Side-chain swaps in a minibinder for a DUF4242 domain

The target is a DUF4242 domain-containing protein from Candidatus Thermoplasmatota.

Target sequence: MTHVIVVHSWEDAQKEKVMEFATKVISMAKEKKLPAGLKLISVDLAENKNMAVCHWEVDTLDHLMQVAGSLQPTWKIEAFVAKNMYKKGLF

Starting binder sequence: SAYEEAFKDLDLTPEQRAELEARAEEVERSQGSDSAVIFSFSTPNVTYYFYLENLAGRPPRWYVRARRN

Backbone model:
């Protein structure tokens, strides 16, 4: 599995569509309805910056981006492979 | 450049094409290996969805889909 960071950036007019998309994806994760090979780890929303950062564990970057593209987002999505250098294991 | 072939048949005015190509150049310049970008570009009649994939060891690949508004 490969760790991927996904950054969403939008304009104010797109906010409702972004939140609808995020709600749908988070629901799919909670209900274990995401495609096999895609695991949502976290979603961080920076509402005052019109940005969200998502962490994923995926079989391939291409698979994640094919699924994301199939939902026809109208805002910018950037994804990149990342190495987790530190994660505090307090819990 | 890799985006010129992918964009050649799009129905764009010269001004729209220049704007799109400026975005594509910035996207290509900012992307490292093992990354991807999705964005869209709308005209009154058509929305174009762009996907750039930049995998290690491979040239950048652009994909374009169109949807009538």
């Amino acid at each position: 599995m490969t760790h991927v960071i996904v950054v969403h950036s939008w304009e104010d007019a797109q906010k409702e569509k972004v939140m609808e998309f995020a709600t749908k994806v988070i629901s799919m994760a909670k209900e274990k309805k995401l495609p096999a090979g895609l695991k949502l780890i976290s979603v961080d929303l920076a509402e005052n910056k019109n940005m969200a950062v998502c962490h994923w564990e995926v079989d391939t970057l291409d698979h994640l981006m094919q699924v994301a593209g199939s939902l026809q987002p109208t805002w910018k999505i950037e994804a990149f492979v990342a190495k987790n250098m530190y994660k505090k294991g307090l819990f | 450049s890799a985006y010129e072939e992918a964009f050649k048949d799009l129905d764009l005015t010269p001004e729209q094409r220049a704007e799109l190509e400026a975005r594509a150049e910035e996207v290509e310049r900012s992307q490292g290996s093992d990354s991807a970008v999705i964005f869209s570009f709308s005209t009154p009649n058509v929305t174009y969805y762009f996907y750039l994939e930049n995998l290690a060891g491979r040239p950048p690949r652009w994909y374009v889909r169109a949807r009538r508004n």

All structures here are computed models of the binder with its target, and the binding outcomes are predictions drawn from them rather than measurements.

1. D34->I, in the binder's first strand, is predicted to diminish binding relative to the starting design, which is the first parent. D34 lies against target V81, and their backbones share a hydrogen bond. With isoleucine, the model finds no reliable placement for the binder. A backbone bond needs no particular side chain, so the contacts do not explain the preference for aspartate. The parent stays.

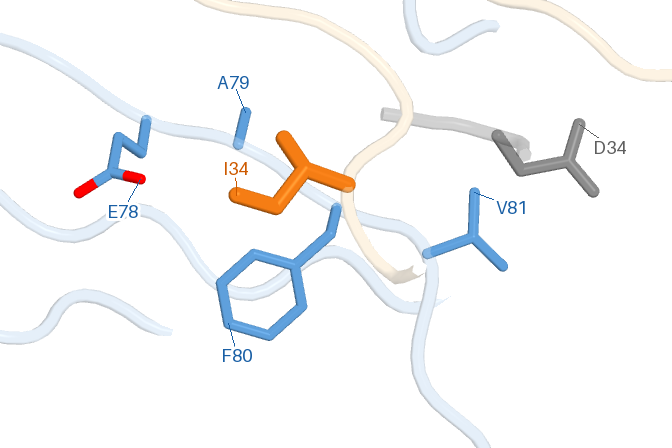
D34->I is laid onto the parent's pose near target E78, A79, F80 and V81, with the old side chain gray, the new one orange and target residues blue. Throughout, dashed lines are the polar contacts of just the one model drawn; the text counts only contacts that most of the models share.

2. With A36->F, also in the first strand, predicted binding is greatly improved. Alanine touches target M65 and forms a backbone hydrogen bond with target A79. Phenylalanine keeps both and adds packing against target L61, L64 and A79. Elsewhere, binder Y51 gains contact with target G69, and binder E53 and Y63 with target M65. In this parent, the ring probably helps by filling a hydrophobic space between the target's helix and strand. The variant becomes the parent.

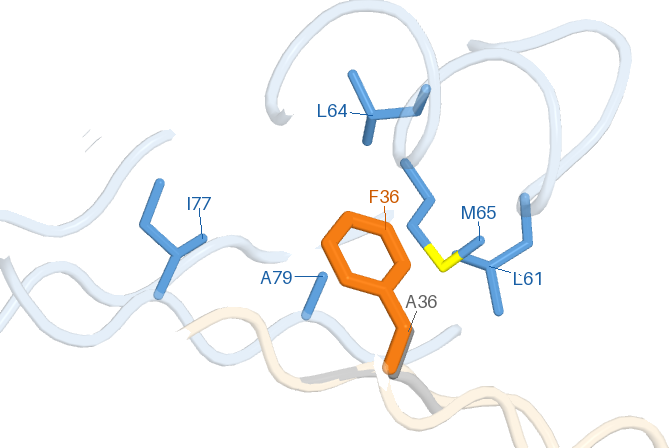
A36->F is shown with target L61, L64, M65, I77 and A79.

3. D34->Y, in the first strand, is expected to hurt binding badly. The parent's aspartate still pairs with target V81, whereas the tyrosine variant has no dependable bound arrangement. Both a branched and an aromatic replacement have now fared poorly, which suggests that this position disfavors bulkier, less polar side chains. D34 is kept.

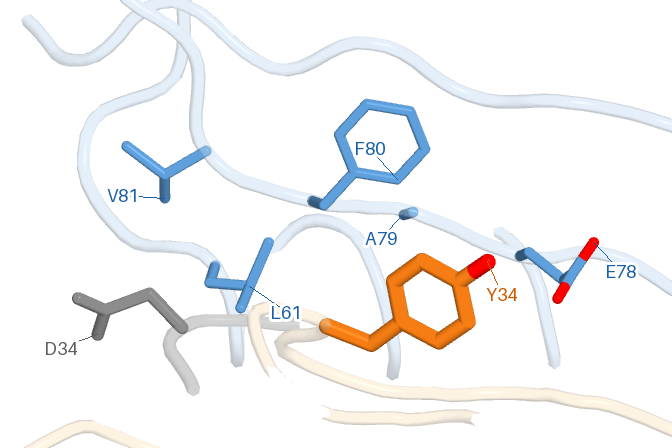
D34->Y is laid onto the parent's pose beside target L61, E78, A79, F80 and V81.

4. After F36->S in the first strand, the modelled interface deteriorates sharply. The swap removes the ring that rests against target L61, L64, M65 and A79, and the binder's position becomes uncertain. Size alone is an unlikely cause, since the starting design has a defined interface with alanine here. More plausibly, a hydroxyl is poorly suited to these nonpolar neighbours. The parent retains F36.

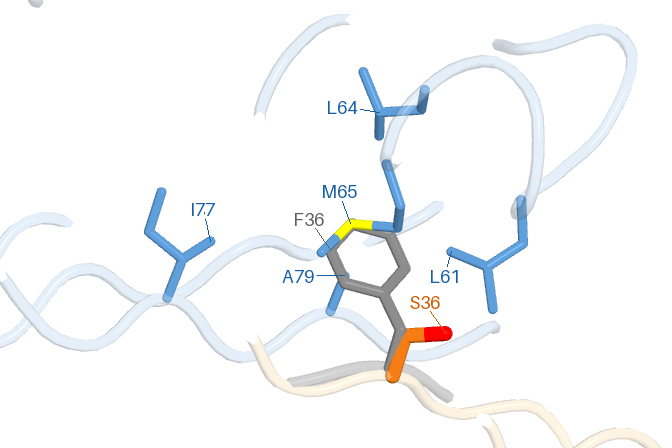
F36->S is drawn among target L61, L64, M65, I77 and A79.

5. S35->V, in the first strand, greatly reduces predicted binding. Serine lies against target F80, between binder residues that hydrogen-bond to the target's backbone. Valine usually suits both strands and aromatic neighbours, yet this variant cannot be placed with confidence. Its larger side chain may crowd the paired strands, though there are no new contacts to confirm that. S35 stays.

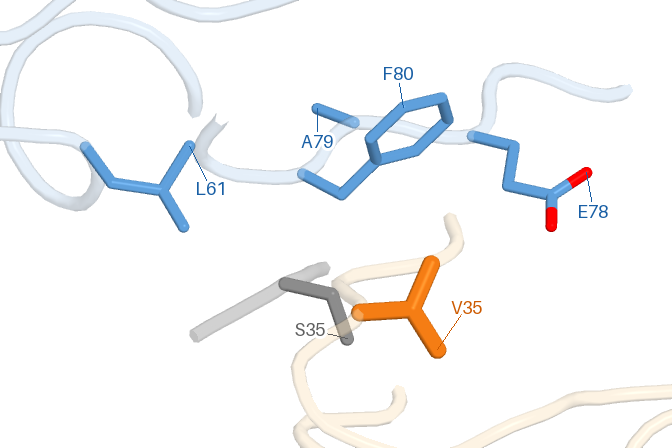
S35->V appears with target L61, E78, A79 and F80.

6. Q31->I/Y51->N, in a binder loop and the second strand respectively, is predicted to boost binding. Position 31 has no lasting contact with the target before or after. Y51 touches target M65 and G69, while the smaller asparagine keeps only M65, and binder I38 loses its own contact with that methionine. These losses do not explain the gain, and neither swap can be credited alone. Both join F36 in the new parent.

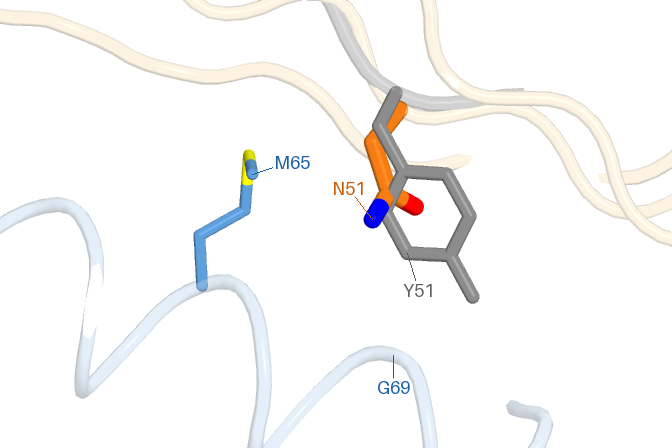
Y51->N is shown beside target M65 and G69.

7. Y49->I, in the second strand, is expected to hurt binding severely. Tyrosine rests against Q72 and P73 in a target loop, whereas isoleucine meets target G69 and the binder shifts. New hydrogen bonds link binder R23, S30 and G32 to target T74, K76 and E78, respectively. However, binder D34 loses its backbone bond and packing with target V81, and binder S35 leaves target F80. The tyrosine's reach seems to help hold the binder in register, and the new bonds apparently do not compensate. The variant is dropped.

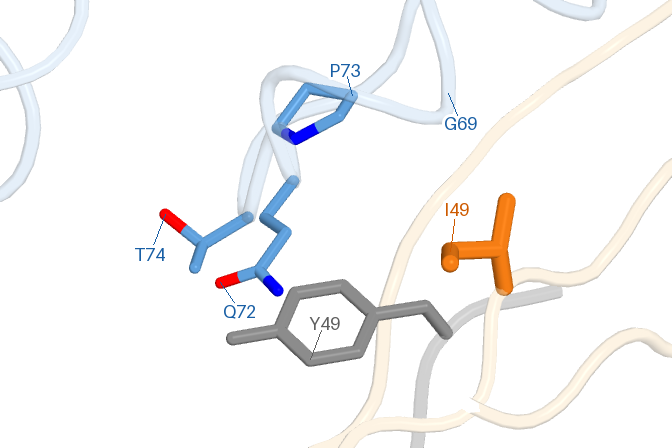
Y49->I is drawn with target G69, Q72, P73 and T74.

8. F36->A, which restores the starting residue in the first strand, leaves predicted binding essentially unchanged. Alanine keeps the contact with target M65 and the backbone bond to target A79 but gives up the ring's other packing. Binder N51, E53 and Y63 also stop packing against M65. In exchange, binder I38 settles against target M65 and I77, and N51 hydrogen-bonds to the M65 backbone. This rearrangement may offset the missing ring, so the large benefit in variant 2 appears to depend on the surrounding sequence. The parent keeps F36.

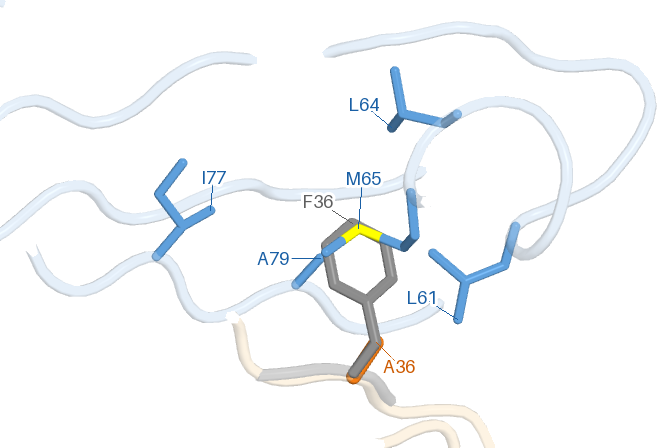
F36->A is shown among target L61, L64, M65, I77 and A79.

9. With E53->L in the second strand, the modelled interface improves. Glutamate touches target D62 and M65, which puts its negative charge close to that of D62. Leucine keeps both contacts and also reaches target L61. The likely benefit is relief of charge repulsion together with better nonpolar cover of the target helix. This variant is the new parent.

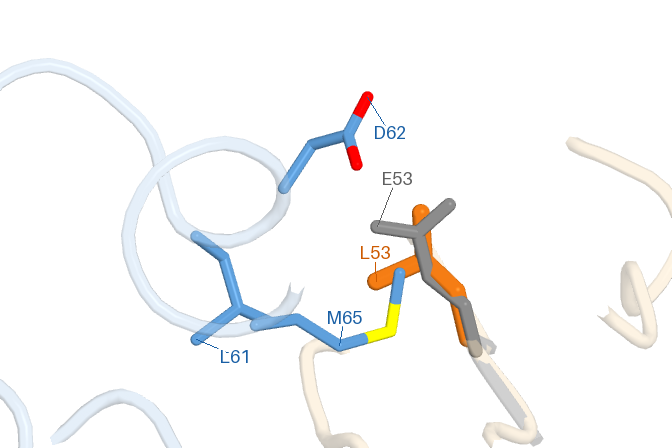
E53->L appears beside target L61, D62 and M65.

10. S35->Y, in the first strand, is predicted to diminish binding. Tyrosine preserves serine's contact with target F80 and adds packing and a hydrogen bond with target E78. These added contacts do not account for the decline. Taken with the valine variant, the result suggests that a small side chain fits best here. The parent stands.

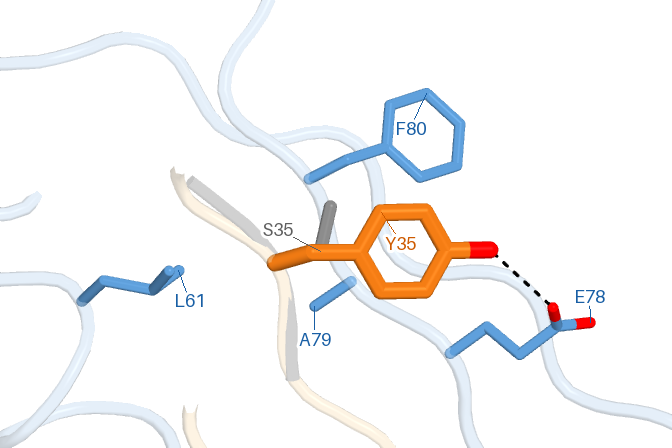
S35->Y is drawn with target L61, E78, A79 and F80.

11. For F36->Q, in the first strand, predicted binding is greatly reduced. The parent's ring lies among target L61, L64, M65 and A79, but glutamine yields no trustworthy complex. It has the length to reach toward this patch, yet its amide would probably give up water without finding good hydrogen-bond partners. F36 remains.

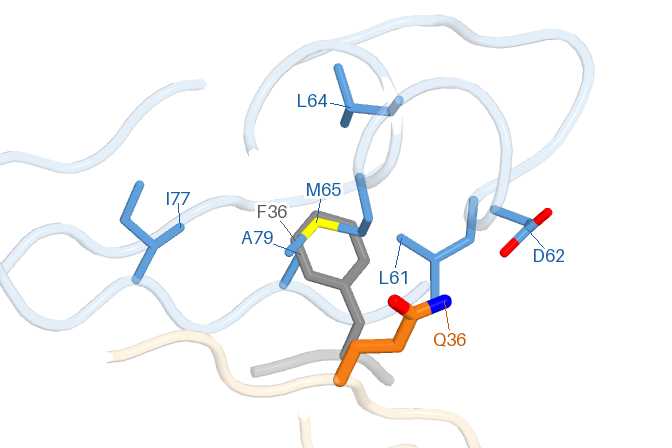
F36->Q is shown with target L61, D62, L64, M65, I77 and A79.

12. Y63->N, in the third strand, makes no appreciable difference to predicted binding. Tyrosine touches target M65, while asparagine has no persistent partner on the target. Meanwhile, binder R61 forms a salt bridge with target D62. Either that bridge balances the lost packing, or the tyrosine contributes little to begin with. The swap is not carried forward.

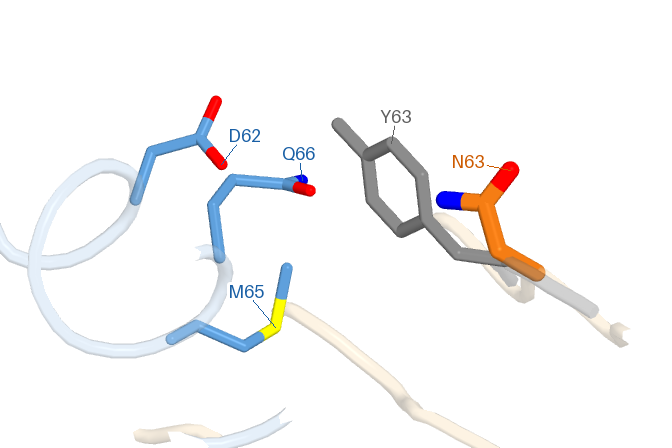
Y63->N appears near target D62, M65 and Q66.

13. With F36->N in the first strand, the modelled interface deteriorates drastically. Without the ring against target L61, L64, M65 and A79, this variant has no well-defined position on the target. Serine, glutamine and asparagine differ in size but share this outcome, whereas alanine can be tolerated. Polarity is therefore the most likely problem. The parent is retained.

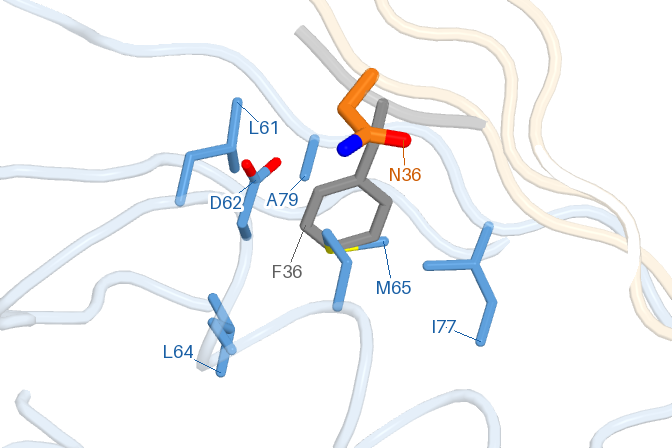
F36->N is drawn among target L61, D62, L64, M65, I77 and A79.

14. L53->R/R65->N, in the second and third strands respectively, is expected to hurt binding. Arginine at 53 forms a salt bridge with target D62 and still touches target M65, but lacks leucine's packing against target L61 and D62. Binder R65 only grazes target G69, S70 and Q72, and asparagine there makes no sustained contact. Binder V37 also gains contact with target E78. An exposed salt bridge may be worth less than leucine's nonpolar fit, but the effects of the two swaps cannot be separated. Neither is kept.

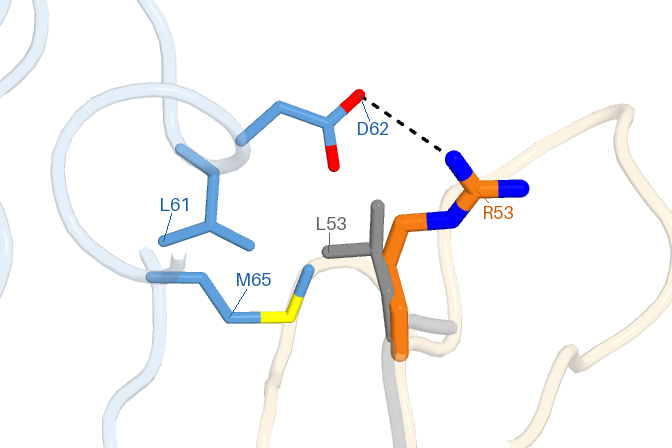
L53->R is shown beside target L61, D62 and M65.

15. R67->P, in the third strand, reduces predicted binding. Arginine hydrogen-bonds to target Q72, while proline makes no lasting contact and the neighbouring binder R68 takes over the bond. Since Q72 still has a partner, the cost may come from a poorer bond geometry or from proline itself, which lacks a backbone NH and tends to disrupt strands. R67 stays.

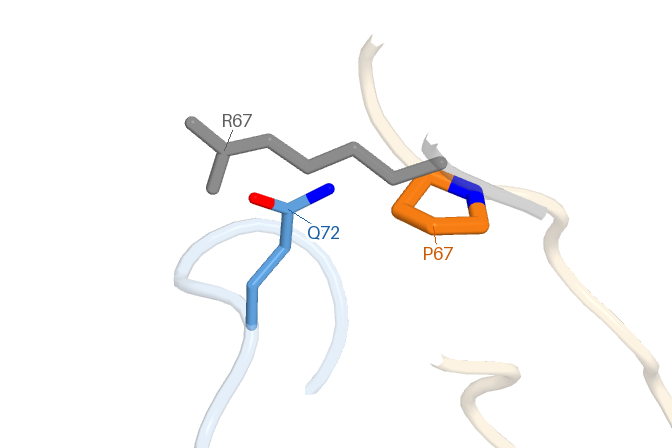
R67->P is drawn with target Q72.

16. S40->L, in the first strand, is predicted to diminish binding steeply. Serine touches T74 in the target loop and hydrogen-bonds to its backbone. Leucine still touches T74, but its side chain cannot make that bond. The site appears to call for a small polar group, although the lost bond and the added bulk could each contribute. The parent keeps S40.

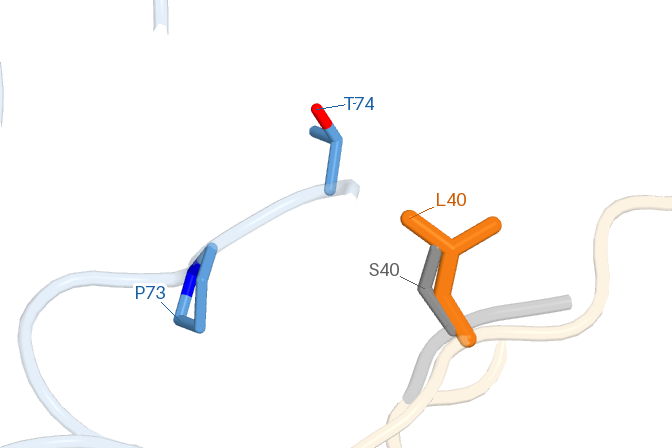
S40->L appears next to target P73 and T74.

17. After R23->P, in the binder's second helix, predicted binding is about the same. Arginine sits near the like charge of target K76, and proline has no consistent contact with the target. Removing that repulsion could help while proline strains the helix, so the effects may cancel, or both may be minor. The swap is not adopted.

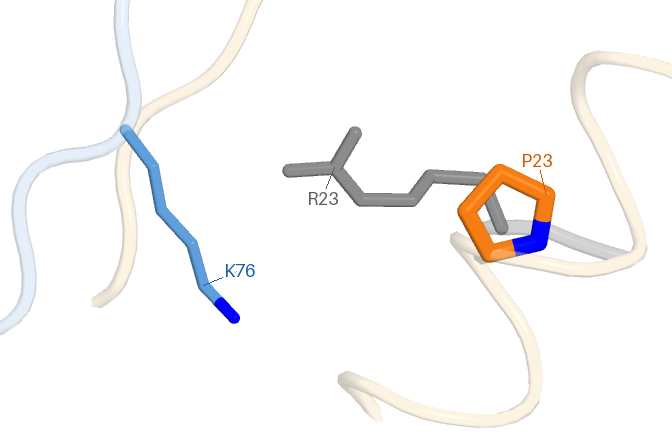
R23->P is shown with target K76.

The best design overall is variant 9, which carries Q31->I/A36->F/Y51->N/E53->L. Its predicted binding is greatly improved over the starting design, and its interface is modelled with confidence.

Final binder sequence: SAYEEAFKDLDLTPEQRAELEARAEEVERSIGSDSFVIFSFSTPNVTYYFNLLNLAGRPPRWYVRARRN

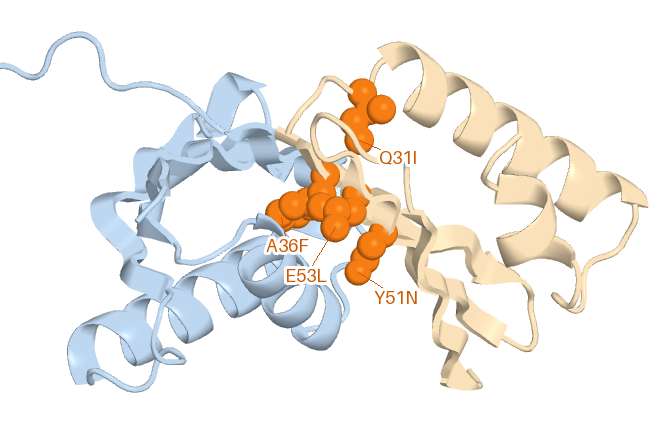
The whole final complex is shown with the target pale blue, the binder pale orange and the side chains that differ from the start as orange spheres.

The predictions favor a binder that pairs a strand with the target's strand and covers the adjacent helix with mostly nonpolar side chains. Binder positions 34, 36 and 38 make the backbone hydrogen bonds, to target V81, A79 and I77. Position 36 does best with a nonpolar residue: phenylalanine reaches target L61, L64 and M65, although alanine does about as well in the parent carrying I31 and N51. Binder I38 covers target A68, and leucine at 53 suits target L61, D62 and M65 better than a negatively charged glutamate. I31 and N51 are supported only as a pair, with N51 touching target M65.

Around this core, the models prefer aspartate at binder position 34 and a small serine at 35, beside target V81 and F80. At the target loop, they favor serine at 40 for its bond to the T74 backbone, along with tyrosine at 49 and arginine at 67 against Q72. Binder positions 23 and 63 each tolerate the one swap tried. The changes to avoid are polar residues at 36, bulkier ones at 34, 35 or 40, a negative charge facing target D62, loss of the ring at 49 and proline at 67. An extra hydrogen bond or salt bridge does not by itself signal better predicted binding, particularly when strand pairing or nonpolar packing is lost along the way.